The target is a nucleotide-binding universal stress UspA family protein from Streptomyces sp. 840.1, shown as a sequence that may be one domain of it: MMHIPPAHRPKGDGPRTIVTGVDGSPTSLRAAAYAAGLARRQGARMVAVHVIRPPFGANMAPMADIELRGTLKEIAEQVRDDVHDGAEHVGMQVEFVTADGDPYAQLVRVTNQLGADALVVGASTRVGHRIVGSLAVRLVRSGLWPVTVVP

The starting design is a 94-residue minibinder: DIAEEILREFRELVKHVDHLEDLGEVSKELERLYNEKPGDRVRVFLLLYPDDDDDDDDDEIDVRVYFRVENPGGRRRIPRLFLFINKNGRIIRR

A model of the two together, with the target as the first chain:
């Protein structure tokens, strides 16, 4: 159990800032929807973090770095729109942040910078899959924050 | 809905291929089918990522398929589909 330092002890029992990782998969968007509902009920700030991660291959042909980065940014914008649309549905304002690099490293860095109290992530990128992804496992094992893993 | 139509067409084309290299050819076929006609322009992106599962029985590749769709009015949509390919290169349909 992560203990809240005395200077951050809230009046309620719930977190004040919730971070959720989103990659645009249906599972991650369900996790974000769960986080938004939780944040709304607790009056918490919610920040959705999308990590722009370069693939190791694209379209079976070399792709100019500028074109690839532009495509990844367009995808991130669509993920942002999906998150905002879902948040509006539950009456919640959600901040959206992007970062570049490794999903685990960047999610940890951003969560630290925000002073967040809790994380919510999807269990796997695969719809209907029962296997917990390595990101969720690593976050739980890190012991840095309470982590809710949404199937 | 153009997003549902594109996904349906892509899934139909994928039925005839088992391997990642052939998936690239299917993607080009989809682009050709839409771009030969007036109307929406379609570009397909196959982005390959390591499998993030904590299951060491499967060495799978996470293939994220994005369809950039631009209609004549300039409205852009990016429907998406996530596929998984096993270590033998065979597409796993889910």
């Amino acid at each position: 159990m992560m203990h809240i330092p005395p200077a951050h002890r809230p009046k309620g029992d719930g977190p004040r800032t919730i971070v959720t990782g989103v990659d645009g998969s249906p599972t991650s968007l369900r996790a974000a929807a769960y986080a938004a509902g939780l944040a709304r009920r607790q009056g918490a700030r919610m920040v959705a973090v999308h990590v722009i991660r370069p693939p190791f291959g694209a379209n079976m042909a070399p792709m100019a770095d500028i074109e690839l980065r532009g495509t990844l940014k367009e995808i991130a914008e669509q993920v942002r729109d999906d998150v905002h649309d879902g948040a509006e549905h539950v009456g919640m304002q959600v901040e959206f942040v992007t970062a570049d690099g490794d999903p685990y490293a960047q999610l940890v860095r951003v969560t630290n910078q925000l002073g967040a109290d809790a994380l919510v992530v999807g269990a796997s990128t695969r719809v209907g899959h029962r296997i917990v992804g390595s990101l969720a496992v690593r976050l739980v094992r890190s012991g840095l924050w309470p982590v809710t893993v949404v199937p | 809905d153009i997003a549902e139509e594109i996904l349906r067409e892509f899934r139909e084309l994928v039925k005839h291929v088992d391997h990642l290299e052939d998936l690239g050819e299917v993607s080009k076929e989809l682009e050709r089918l839409y771009n030969e006609k007036p109307g929406d322009r379609v570009r397909v992106f196959l982005l390959l990522y390591p499998d993030d599962d904590d299951d060491d029985d499967d060495d799978e590749i996470d293939v994220r398929v994005y369809f950039r769709v631009e209609n004549p009015g300039g409205r852009r949509r990016i429907p998406r589909l996530f596929l998984f390919i096993n270590k033998n290169g065979r597409i796993i349909r889910r």

The site centers on the target's Arg53 to Met60, where a short exposed strand pairs with the binder's first strand through Leu46 and Leu48. Nearby, a target helix presents Glu67, Thr71, Glu74 and Ile75 to the binder's sheet. The target's Asp23 to Ser25 loop meets the sheet too, while the stretch from Thr125 to Ser134 meets the binder's aspartate-rich loop and third strand. All structures and binding outcomes here are computed predictions, and none has been measured.

F45K, in the binder's first strand, makes predicted affinity much lower than in the starting design. Phe45 lies against the target's Met63 and Thr71, whereas lysine exchanges those contacts for a salt bridge to Glu67. The binder's Leu48 also loses side-chain contact with Phe56 and Gly57 and its backbone hydrogen bond to Gly57. The ring probably helps seat the paired strands in a way that an exposed charge pair cannot.

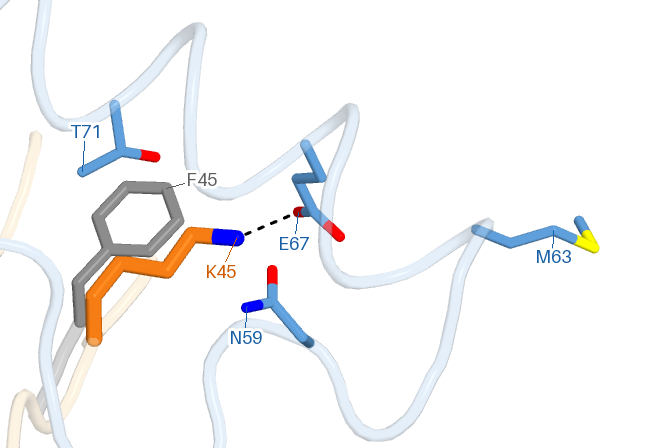
F45K, with the old side chain in gray, the new one in orange and the target's Asn59, Met63, Glu67 and Thr71 in blue. Only one of the repeated predictions is pictured each time, with dashes for its possible hydrogen bonds; the text counts only contacts that most of the models share.

With V44T, one position earlier, predicted affinity is lower. Valine only grazes the target's Asn59, and threonine has similarly faint contact with Asn59 and Met60. Elsewhere the binder gains some packing but loses the Leu20 contact with Met60 and the Asp52 side-chain hydrogen bond to Ser134. The local contacts explain little; a polar group here may subtly shift the strand.

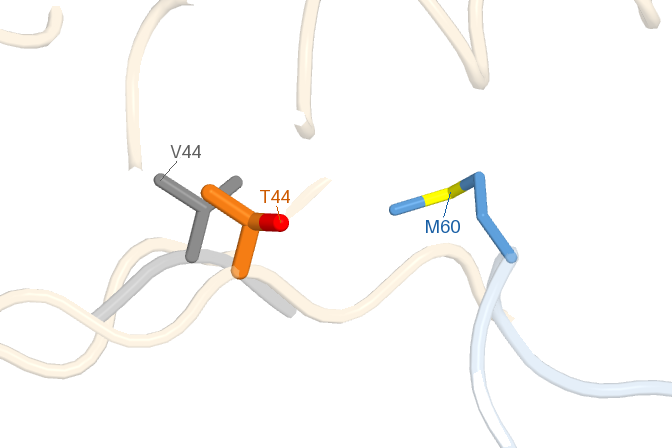
V44T beside the target's Met60.

R68Y, in the second strand, gives lower predicted affinity. Arg68 forms a salt bridge with the target's Glu74. Tyrosine rests against Thr71 and Glu74 and hydrogen-bonds to the Thr71 backbone, while the binder's Arg76 and Ile78 lose their hold on Glu74. This acidic spot seems better served by a positive charge than by added aromatic surface.

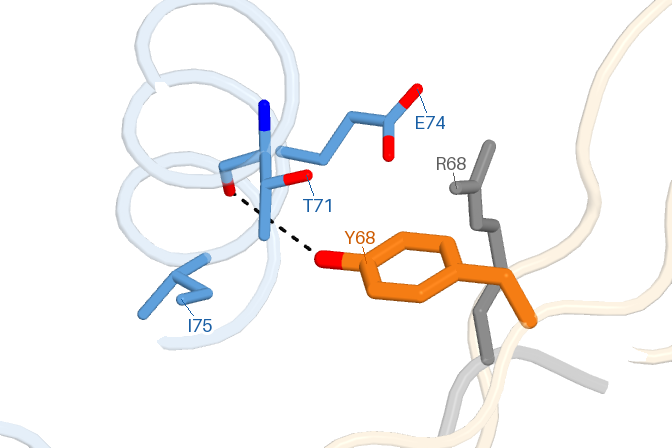
R68Y with the target's Thr71, Glu74 and Ile75.

Predicted affinity is about the same with L48Y, at the center of the strand pairing. Tyrosine keeps leucine's backbone hydrogen bonds and side-chain contacts with the target's Phe56 and Gly57, and touches Ala58 in place of Met60. There appears to be room for a ring but no benefit, and the starting design remains the best design so far.

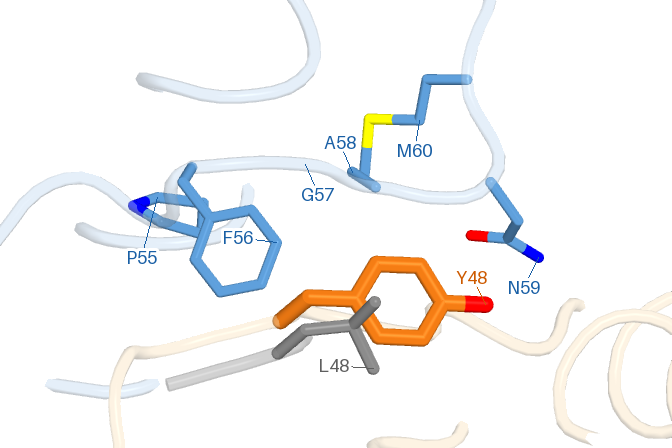
L48Y along the target's Pro55 to Met60.

The D54V substitution, in the acidic loop, leaves predicted affinity lower. Asp54 skims the target's Ile131 to Ser134 and Val137, while valine settles against Ser134. The binder's Asp52 loses its side-chain hydrogen bond to that serine, so the new packing may displace a more useful polar contact.

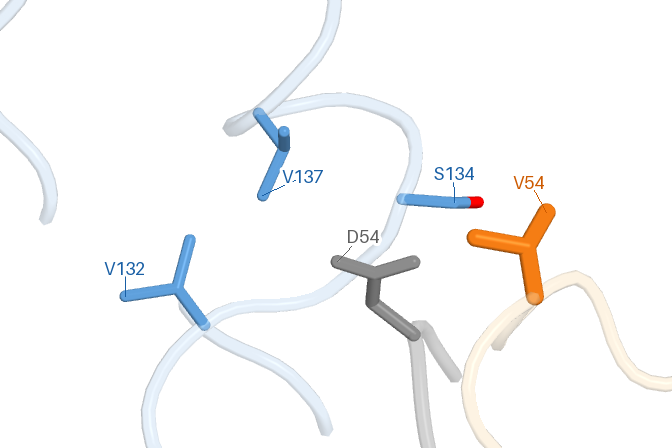
D54V near the target's Val132, Ser134 and Val137.

For F45Y, predicted affinity is lower. The ring still meets the target's Thr71 but now touches Met60 instead of Met63, and the Asp52 side-chain bond to Ser134 and the Arg76 salt bridge to Glu74 disappear. Tyrosine costs less than lysine, which suggests that the ring is useful here and works best without a polar tip.

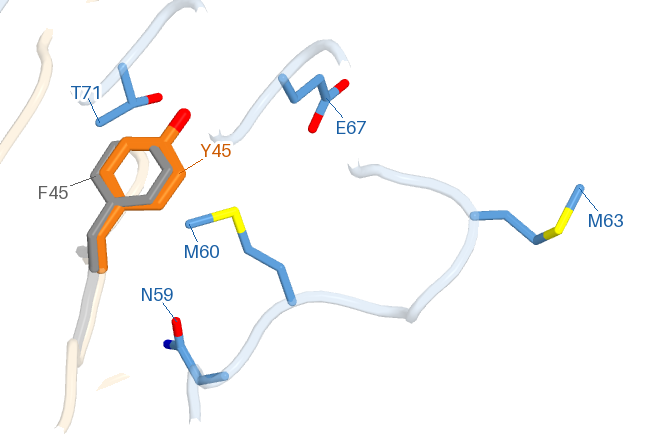
F45Y among the target's Met60, Met63, Glu67 and Thr71.

L48I results in much lower predicted affinity. The backbone hydrogen bonds survive, but of leucine's side-chain partners, Phe56, Gly57 and Met60, isoleucine keeps only Gly57. The binder's Ile61 also comes away from Phe56, Leu20 from Met60 and Arg80 from its packing against Gly24. Isoleucine branches next to the backbone, unlike leucine and tyrosine, and that shape probably fits poorly around Phe56.

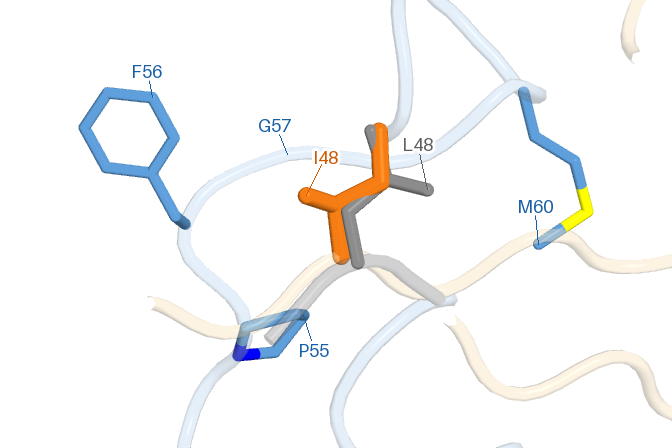
L48I with the target's Pro55, Phe56, Gly57 and Met60.

At the same position, L48K makes predicted affinity lower. Lysine preserves the strand pairing and lies along the target's Phe56 and Gly57, but it loses Met60 and finds no salt bridge. Its flexible chain may follow leucine's path better than isoleucine does, while its charge is likely a burden in these nonpolar surroundings.

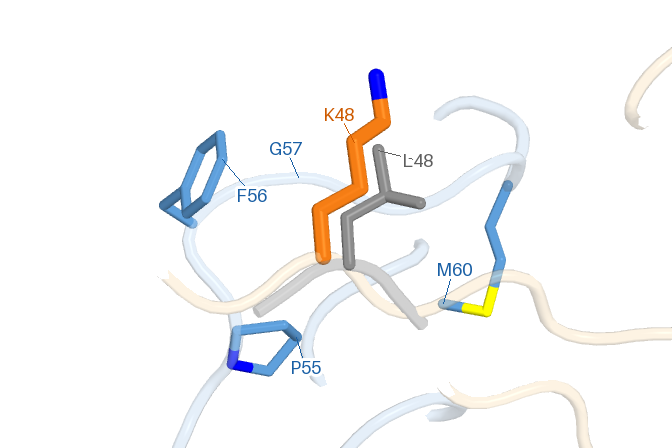
L48K with the target's Pro55, Phe56, Gly57 and Met60.

F84V, in the third strand, leaves predicted affinity essentially unchanged. Phe84 leans on the target's Thr125 and Arg126, whereas the smaller valine only brushes Arg126. The ring's contacts apparently contribute little, and the substitution is not carried forward.

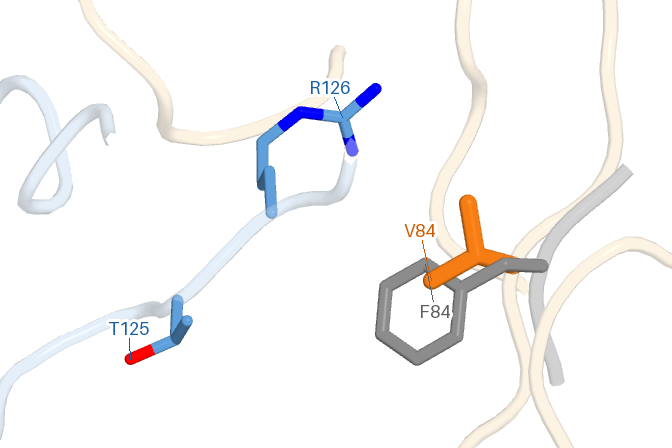
F84V next to the target's Thr125 and Arg126.

With L46E, predicted affinity is much lower. Leu46 hydrogen-bonds through its backbone to the target's Asn59, and the glutamate design has no reliably predicted binding arrangement from which to read new contacts. Glutamate could in principle make the same backbone bonds, so the likely trouble is a charge placed where the interface or the binder's own fold needs a nonpolar group.

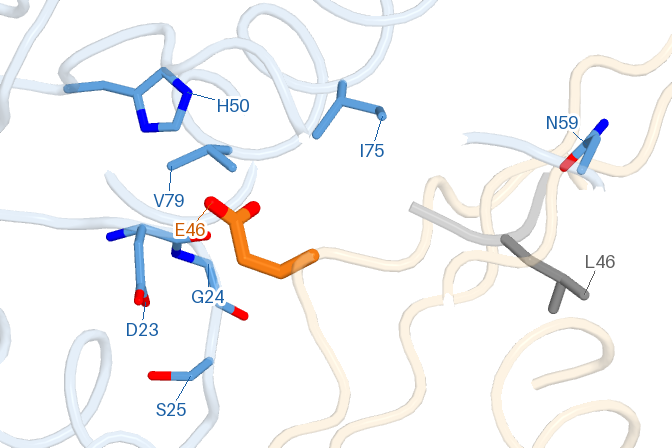
L46E laid onto the earlier design's pose, with target residues including Asp23, Gly24, Asn59 and Ile75.

Back in the acidic loop, D54Y yields lower predicted affinity. Where aspartate makes only glancing contact, tyrosine lies against the target's Ser134, Val137 and Arg141 and hydrogen-bonds to Arg141. As with valine, however, the Asp52 side-chain bond to Ser134 is lost. Both results suggest that crowding this serine costs more than the extra contacts return.

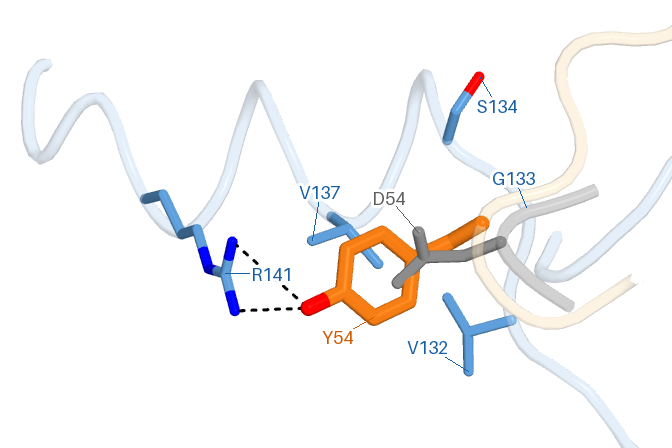
D54Y with the target's Ser134, Val137 and Arg141.

Predicted affinity is much lower for D52Y. Asp52 holds the target's Ser134 through both backbone and side chain, whereas tyrosine makes no consistent contact with the target. Ser134 lies at the start of a helix, where a small, negatively charged hydrogen-bond acceptor is often well suited, and a bulky ring probably cannot take that role.

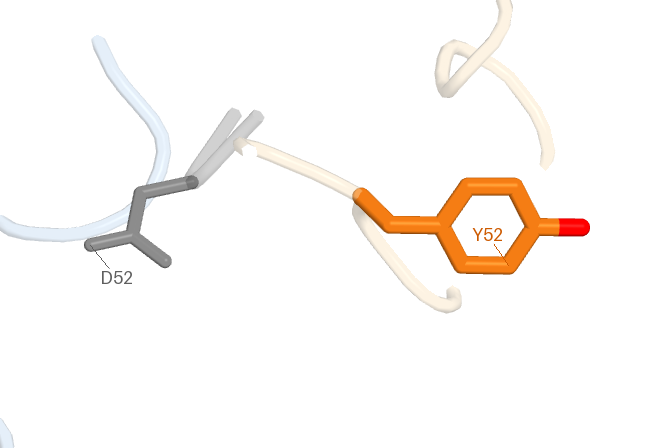
D52Y, with the old binder laid onto the new pose and no target residue close enough to be drawn.

R80M, in the loop before the third strand, makes predicted affinity higher. Arg80 touches the target's Gly24, hydrogen-bonds to its backbone and forms a salt bridge with Asp82. Methionine gives these up to lie against Ile75. The binder's Tyr66 gains contact with Thr71 and a hydrogen bond to Glu74, and Phe45 reaches Glu67, although Arg76 and Ile78 let go of Glu74. A flexible nonpolar chain plausibly suits the Ile75 surface and lets the sheet settle against the helix. This becomes the best design so far.

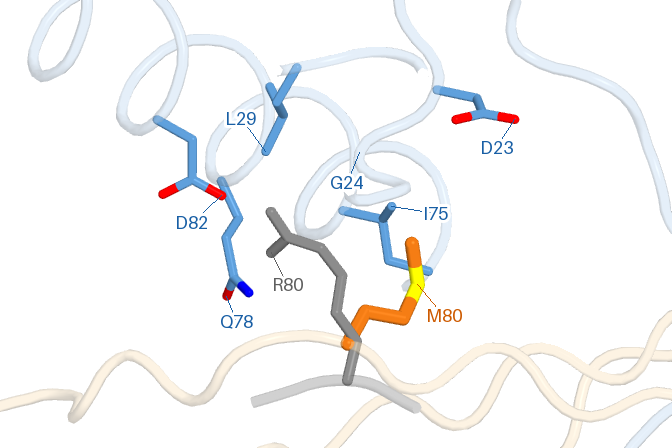
R80M with the target's Gly24, Ile75, Gln78 and Asp82.

Adding R93N to the R80M design gives higher predicted affinity again. Arg93, near the binder's C-terminus, hardly reaches the target's Val127, and asparagine has no persistent contact. Elsewhere, the binder's Asp53 and Asp55 gain contact with Ile131 and Arg77 with Asp81, while the Phe45 contact with Glu67 and the Asp51 salt bridge to Arg126 are lost. The effect seems indirect, perhaps from removing a positive charge near the target's Arg126, but the contacts do not establish a cause. R80M/R93N is now the best design so far.

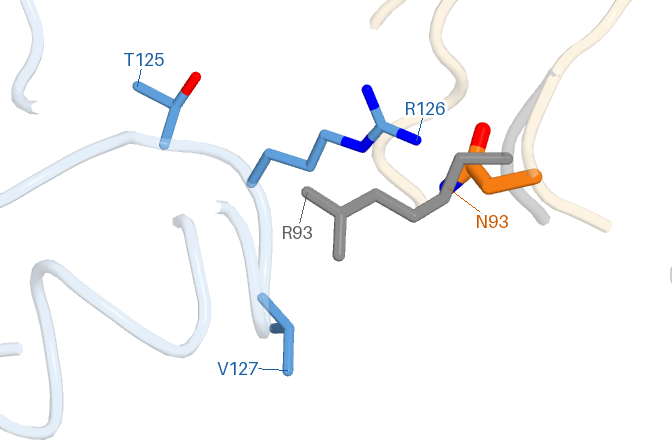
R93N near the target's Thr125, Arg126 and Val127.

On that background, P50G produces no appreciable change in predicted affinity. Pro50 ends the first strand against the target's Phe56, and glycine has only marginal contact with Phe56 and Arg53. The binder's Asp52 loses its backbone bonds to Ser134 and Leu20 loses Met60, while Asp62 gains a salt bridge to Arg126. These changes may offset one another, and proline is retained.

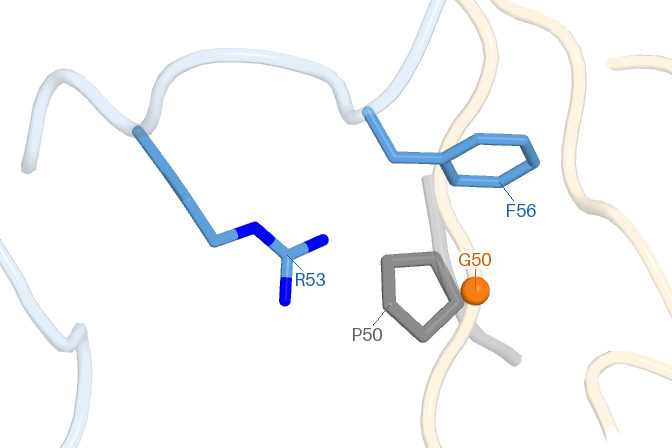
P50G beside the target's Arg53 and Phe56.

The best design overall is R80M/R93N, with much higher predicted affinity than the starting design and a confidently modelled interface: DIAEEILREFRELVKHVDHLEDLGEVSKELERLYNEKPGDRVRVFLLLYPDDDDDDDDDEIDVRVYFRVENPGGRRRIPMLFLFINKNGRIINR

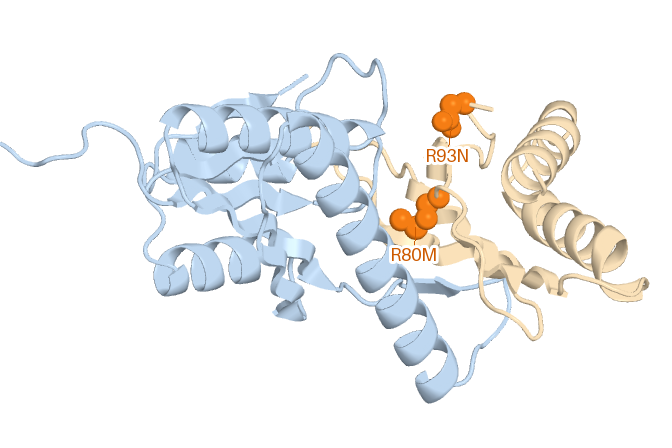
The whole final complex, with the target in pale blue, the binder in pale orange and the side chains changed by R80M/R93N as orange spheres.

The predictions favor a binder that pairs a strand with the target's Phe56 to Asn59 and surrounds that pairing with well-fitted nonpolar side chains. On the binder, this means phenylalanine at 45 against Met63 and Thr71, leucine at 46, and leucine or tyrosine at 48 against Phe56. Charged residues at these positions are disfavored, as are isoleucine at 48 and added hydroxyls at 44 and 45. Along the target's helix, the preferred arrangement is methionine at 80 against Ile75 and arginine at 68 paired with Glu74.

At the target's Ser134, the predictions favor Asp52 with its side-chain hydrogen bond intact, and aspartate over valine or tyrosine at the nearby position 54. Asparagine is preferred to arginine at 93 despite making no lasting contact, while positions 50 and 84 tolerate the smaller residues tried. Avoid judging a substitution by its new contacts alone: here, a fresh salt bridge or a larger contact patch can come with lower predicted affinity when an existing interaction is given up.